The target is Double C2-like domain-containing protein beta: MVNKTEDKSLEERGRIMISLKYNTQKSCLVVGIIRCAHLAAMDANGFSDPYVKTYLKPDENKKSKHKTAVKKKTLNPEFNEEFCYDIKYADLTKKTLEVTVWDYDIGKSNDFIGGVSLGINANGERLKHWFDCLKNKDKKIERWHTLTNELPGSLND

The starting minibinder is: EEEEEFEFEEENSEKLKELLKRAVKKKLKNYSLSKIKIKILGVSKNPLSFGDGGTIYPRLLIAKLKEGNKTFYLFVYIDKNGRIYIEIDEEQ

Predicted starting complex, target first:
């Protein structure tokens, strides 16, 4: 716990429940965006209209983008949406699943609420969830993850 | 005598390849191997920690082994003392 407060550039922005399953019959990674809890409020009124984006990076021209429906006026949205990524099992070790939560704004740009990345280069529960998915083919594995203020996409190109 | 031959498709440290070759030969003794091709699919950057508060394995290695028409995935753990633990899963 020594450096918990030393990551001052990383703020907790809520939690998200993600499911992972590698479907061997369809050769796809099934990503479930189940729900979030205690999202940071980005509106002056203490509300957010959250939605979630996923990417499986590296990709070309953001071709791996999926997004959920927008949930209105909630900091605890329940999505229960699944996305499939066509990918060979052996190639999963070269990918990172980026999950970001955004506040929909009817204006021009949406606010970033928080994010989490899963993959073989992750740490802690983020690595363990990815590993458990790889090891337990055809099993849906659900885990909570802490969202932080770190924007994904700063990884090596 | 069974002499098992295999090559790594991708280069990693020579020590790691040597350990994998030895571990594969030991684990797959009962298979008729004429040519083995091992591909390192990924090496975790951080250790895995099991939830019992026990030993933290410093690295996770996922390797693919081809033997004839069969494909195996190797989940390889290397502890801080260099000991190797391997779990094998056959591709369906």
């Amino acid at each position: 716990m020594v450096n918990k407060t030393e990551d001052k550039s990383l703020e907790e922005r809520g939690r998200i429940m993600i499911s992972l399953k590698y479907n061997t019959q369809k050769s796809c990674l099934v990503v479930g965006i189940i729900r979030c809890a205690h999202l940071a409020a980005m509106d002056a009124n203490g509300f957010s209209d959250p939605y979630v984006k996923t990417y499986l990076k590296p990709d070309e021209n953001k071709k791996s983008k999926h997004k959920t429906a927008v949930k209105k006026k909630t900091l605890n949205p329940e999505f229960n949406e699944e996305f499939c990524y066509d990918i060979k099992y052996a190639d999963l070790t070269k990918k990172t699943l980026e999950v970001t939560v955004w506040d929909y704004d009817i204006g021009k740009s949406n606010d970033f609420i928080g994010g989490v990345s899963l993959g073989i280069n992750a740490n802690g529960e983020r690595l363990k969830h990815w590993f458990d998915c790889l090891k337990n083919k055809d099993k849906k594995i659900e885990r909570w993850h802490t969202l932080t203020n770190e924007l994904p996409g700063s990884l090596n190109d | 005598e069974e002499e098992e031959e295999f090559e790594f498709e991708e280069e990693n440290s020579e020590k790691l390849k040597e350990l994998l070759k030895r571990a594969v030969k030991k684990k797959l003794k009962n298979y008729s191997l004429s040519k083995i091709k091992i591909k390192i699919l990924g090496v975790s950057k951080n250790p895995l920690s099991f939830g019992d508060g026990g030993t933290i394995y410093p690295r996770l290695l996922i390797a693919k082994l081809k033997e004839g028409n069969k494909t195996f995935y190797l989940f390889v753990y290397i502890d801080k003392n260099g000991r190797i633990y391997i779990e094998i899963d056959e591709e369906q």

Every structure and binding outcome here comes from computation rather than experiment.

## F75->L

Binder strand residue F75 rests against the target's helical F131, L134 and K135. Is F75->L predicted to improve binding, or is it a liability? It's a liability. Leucine keeps F131 and K135 but loses L134, probably because it covers less surface than the ring.

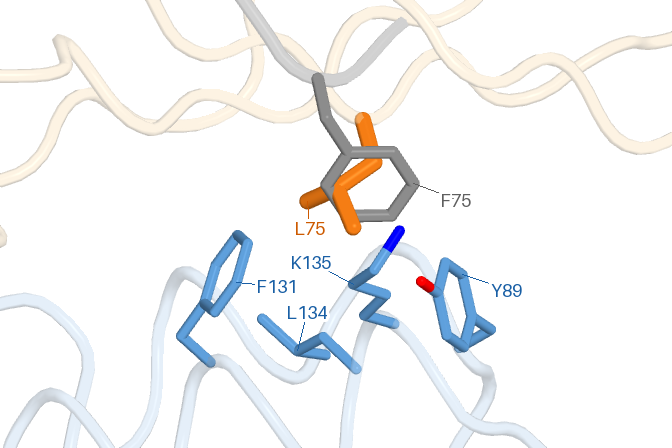
F75->L beside target Y89, F131, L134 and K135, with the old side chain gray, the new one orange and target residues blue. These views use one predicted model apiece and draw its polar contacts as dashes; a bond that most other predictions lack is treated as absent in the text.

## E10->V

Binder E10, in a helix, has no lasting contact with the target. Is E10->V expected to enhance or reduce affinity? Neither. Valine also stays clear of the target, and the substitution is not kept.

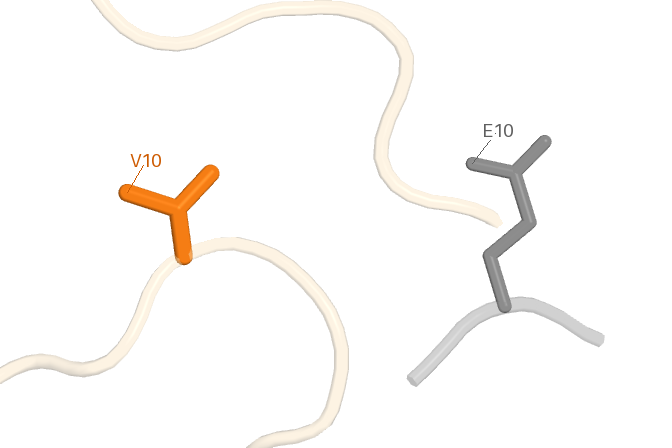
E10->V, with the old binder overlaid on the new pose and no target residue near enough to draw.

## K15->E and L48->I

Binder K15 lies away from the interface, while loop residue L48 nestles against target L127, K128 and F131. What would you expect K15->E with L48->I to do to binding? Probably weaken it. E15 makes no steady contact, I48 loses K128, and binder K39 now sits near the like-charged target K94. Isoleucine's earlier branching may fit less well, though neither substitution is tested alone.

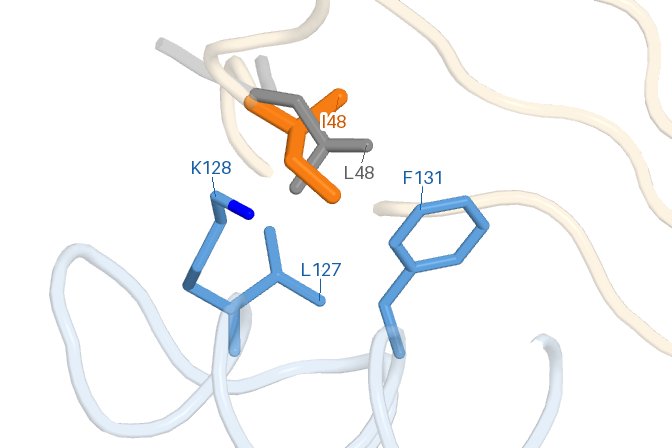
L48->I beside target L127, K128 and F131.

## L60->V and Y85->R

On the binder's strands, L60 touches target F131 and Y85 has no steady partner. Do L60->V and Y85->R make a weaker predicted binder? No, a stronger one, and it becomes the best design so far. V60 still touches F131, R85 finds no partner, and binder L41 loses its backbone hydrogen bond to target T93. These contacts don't explain the gain.

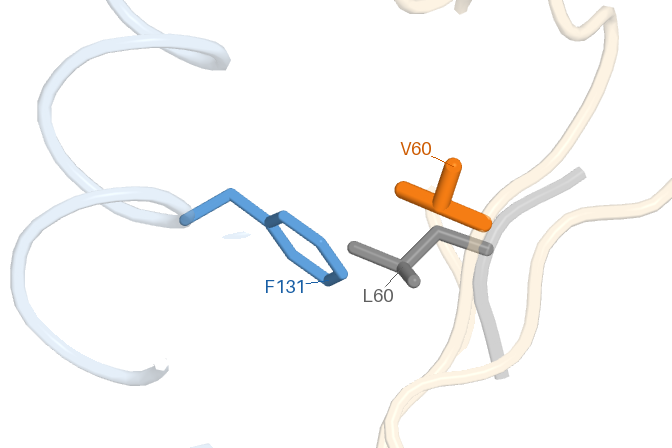
L60->V beside target F131.

## N46->K and L61->F

Binder loop residue N46 hydrogen-bonds to the backbone of target N121 and A122 and lies against A122 and N123; binder L61 only grazes target F131. Do N46->K and L61->F help predicted binding, or hurt it? They hurt it badly, and the mutant cannot be placed reliably on the target. Lysine may be too long to reproduce asparagine's bonds, but the bulkier F61 could also be responsible.

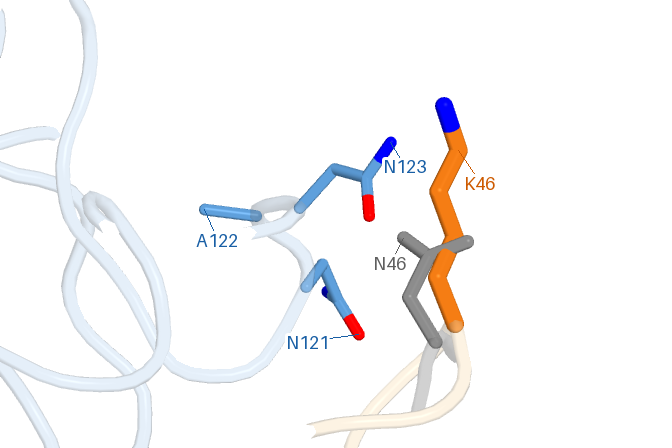
N46->K near target N121, A122 and N123, with the mutant overlaid on the earlier pose.

## N46->V and I62->E

Binder N46 holds that same target loop, and strand residue I62 sits against target T93, F131 and L134. Should we expect N46->V with I62->E to raise or lower affinity? Lower it greatly, again with no trustworthy pose. Valine's side chain cannot hydrogen-bond, and glutamate brings charge to a largely oily patch. Either could account for the loss.

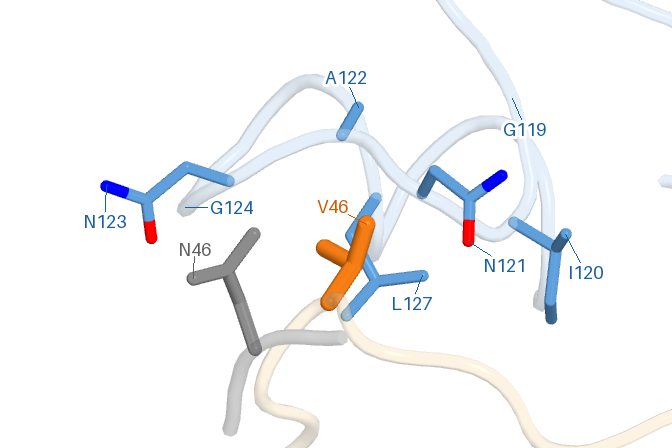
N46->V near the target stretch from G119 to G124 and L127, with the mutant overlaid on the earlier pose.

## N46->S and S49->T

Near N46 and its backbone bonds, binder S49 just brushes target K128. What might N46->S and S49->T do to predicted binding strength? Weaken it. T49 brushes K128 as before, while S46 touches only N123 and loses the hydrogen bonds. Together, the mutants at 46 suggest that asparagine's amide and length both matter, although each carries a second substitution.

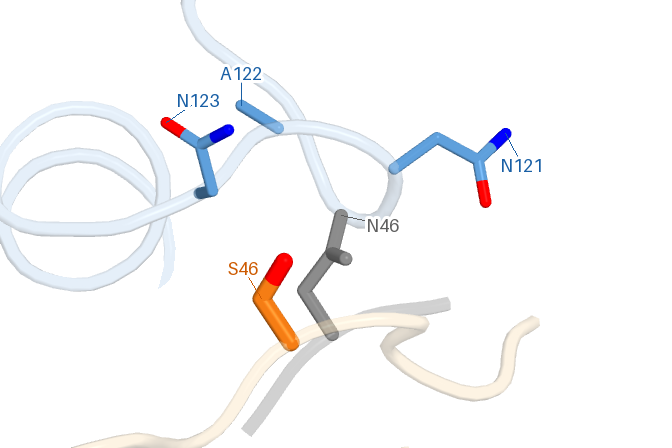
N46->S beside target N121, A122 and N123.

## F50->L

Binder loop residue F50 makes only glancing contact with target K128. Does F50->L weaken modelled binding? No, it strengthens it, and this mutant is now the best design so far. Leucine's contact with K128 is just as faint, so the interface offers no clear explanation.

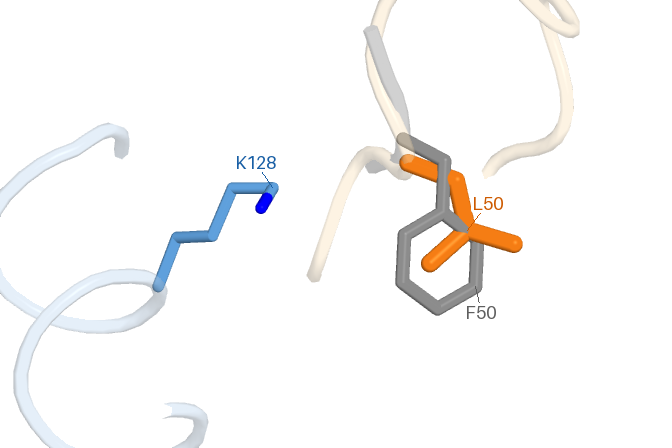
F50->L beside target K128.

## G42->A and S49->Y

Binder G42, on a strand, scarcely reaches target I120, and S49 skims target K128. Are G42->A and S49->Y a predicted improvement or a liability? An improvement, and both are carried forward. A42 settles against target T93 and I120, while Y49 still only skims K128. Binder L41 also gains contact with target A90, and binder E87 with target K135. Alanine's methyl plausibly fills a small gap, though tyrosine may share the credit.

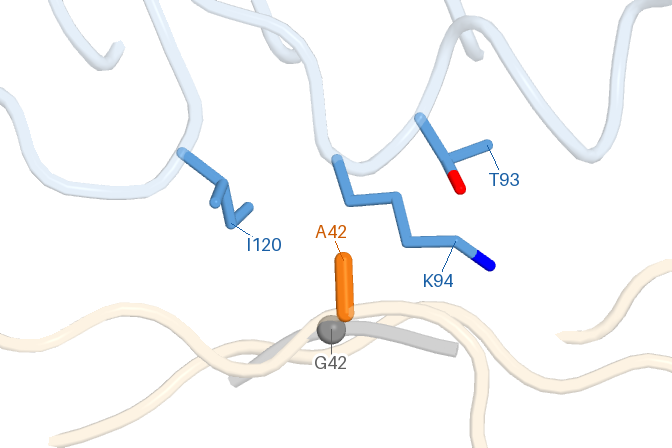
G42->A beside target T93, K94 and I120.

## L48->V and F75->H

Binder L48 covers target L127, K128 and F131, and binder F75 covers target F131, L134 and K135. Are L48->V and F75->H expected to enhance or reduce affinity? To reduce it sharply. V48 reaches only L127. H75 keeps F131 and K135 and hydrogen-bonds to target Y89 and the L134 backbone, but no longer packs against L134. The new bonds apparently cannot repay the hydrophobic contact lost at the two positions.

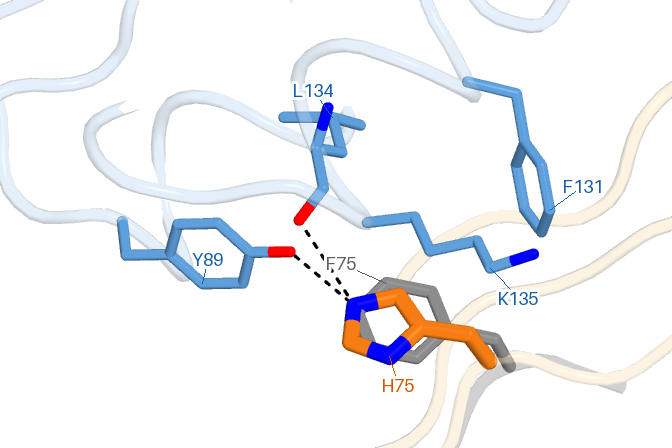
F75->H beside target Y89, F131, L134 and K135.

## L48->V and D52->E

Binder L48 again starts against target L127, K128 and F131, while loop residue D52 has no steady contact. What would you predict for L48->V with D52->E? Probably weaker binding. V48 retains only L127, E52 grazes target E125, and the binder shifts. Its K45 and Y49 gain backbone hydrogen bonds to target N121 and N123 respectively, but its N46 loses the backbone bonds and its S44 leaves target L127. Leucine's reach may help hold this loop in place.

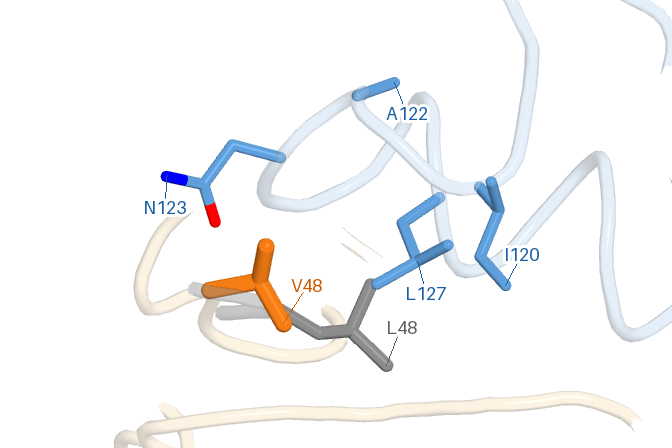
L48->V near target I120, A122, N123 and L127, with the old binder overlaid on the new pose.

## E87->D

Binder strand residue E87 lies against target K135 and forms a salt bridge with it. Does E87->D make a weaker binder? No, predicted binding is essentially unchanged. Aspartate keeps both interactions, suggesting that charge matters more than length here. The best design so far keeps E87.

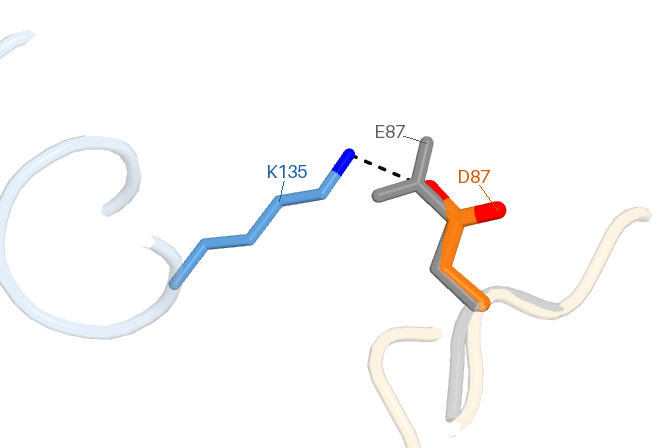
E87->D beside target K135.

## D52->E and E67->D

Neither D52 nor E67 of the binder touches the target consistently. Do D52->E and E67->D improve modelled binding, or set it back? Neither, and they are not kept. Both positions remain out of contact, though binder E87 stops packing against target K135. This points to L48->V as the likelier cause of the earlier loss alongside D52->E.

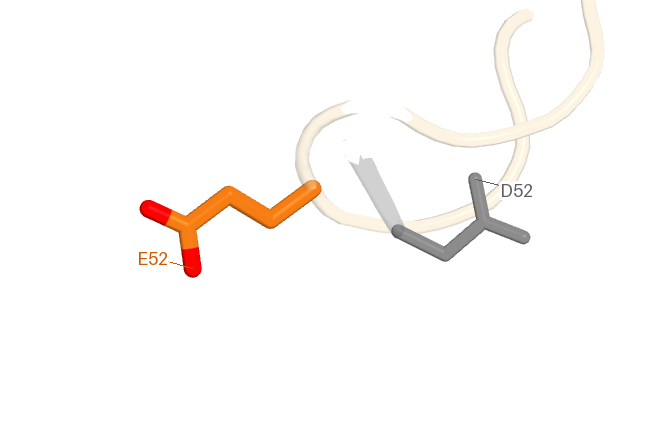
D52->E, with no target residue near enough to draw.

## A42->Q and F75->Y

Binder A42 fits against target T93 and I120, and binder F75 against target F131, L134 and K135. Are A42->Q and F75->Y expected to raise or lower affinity? To lower it. Q42 adds contact with target K94, but binder L41 comes away from T93. Y75 hydrogen-bonds to target Y89 and K137 yet loses L134. Every replacement at 75 gives up packing on L134, which suggests that it matters, though glutamine's bulk may also contribute.

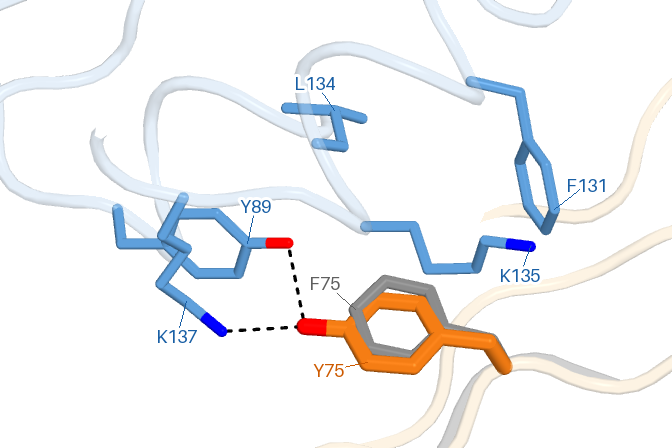
F75->Y beside target Y89, F131, L134, K135 and K137.

## L41->V and Y73->E

On the binder's strands, L41 leans on target A90 and T93, and Y73 on target Y89. What should L41->V and Y73->E do to predicted binding? Weaken it greatly. V41 hardly reaches target T93 and K94, while E73 still meets Y89. Binder A42 also loses target T93, and binder L48 loses target F131. A shorter side chain and an acid in place of a ring may together loosen the wider interface.

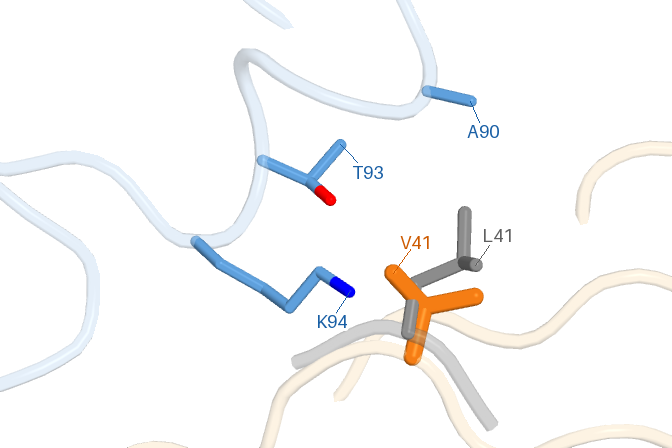
L41->V beside target A90, T93 and K94.

## K70->R

Binder strand residue K70 has no regular partner on the target. Does K70->R weaken predicted binding? No, it stays about the same. Arginine preserves the charge and likewise finds no partner, so K70 stays.

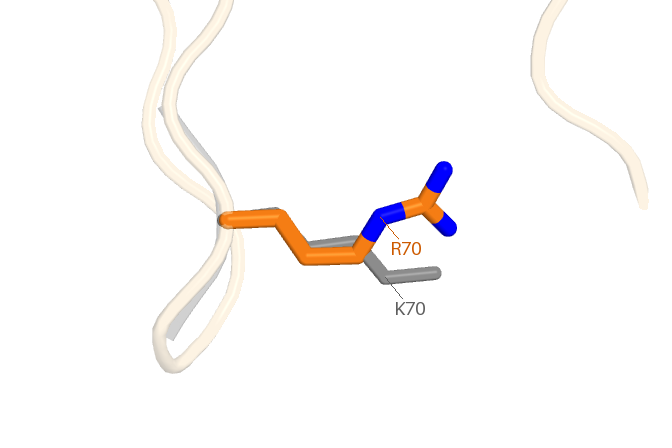
K70->R, with no target residue near enough to draw.

## What the target wants

The best design overall carries G42->A, S49->Y, F50->L, L60->V and Y85->R. It is predicted to bind far better than the start, with a confidently modelled interface.

Its sequence is: EEEEEFEFEEENSEKLKELLKRAVKKKLKNYSLSKIKIKILAVSKNPLYLGDGGTIYPRVLIAKLKEGNKTFYLFVYIDKNGRIRIEIDEEQ

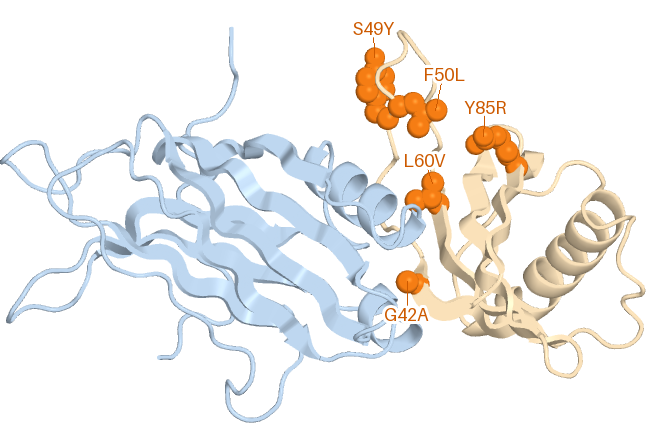
The final complex, with the target pale blue, the binder pale orange and the side chains that differ from the start as orange spheres.

The predictions favor hydrophobic cover over the target's helical L127, F131 and L134. The binder supplies it with leucine at 48, phenylalanine at 75, and V60, I62 and Y77 around F131. Alongside, binder L41 and Y73 cover target A90, T93 and Y89, and a small alanine at 42 fits against target T93 and I120.

Polar contacts complete the modelled interface. Asparagine is favored at binder position 46, where it bonds to the backbone of target N121 and A122. Either acid at binder 87 pairs with target K135, and binder D89 pairs with target K137.

The predictions argue against shorter or earlier-branching side chains at binder 41 and 48, acids at 62 and 73, replacing N46, and trading F75's packing for hydrogen bonds. Much of that evidence comes from paired substitutions, so it is firmer for the overall pattern than for any one residue.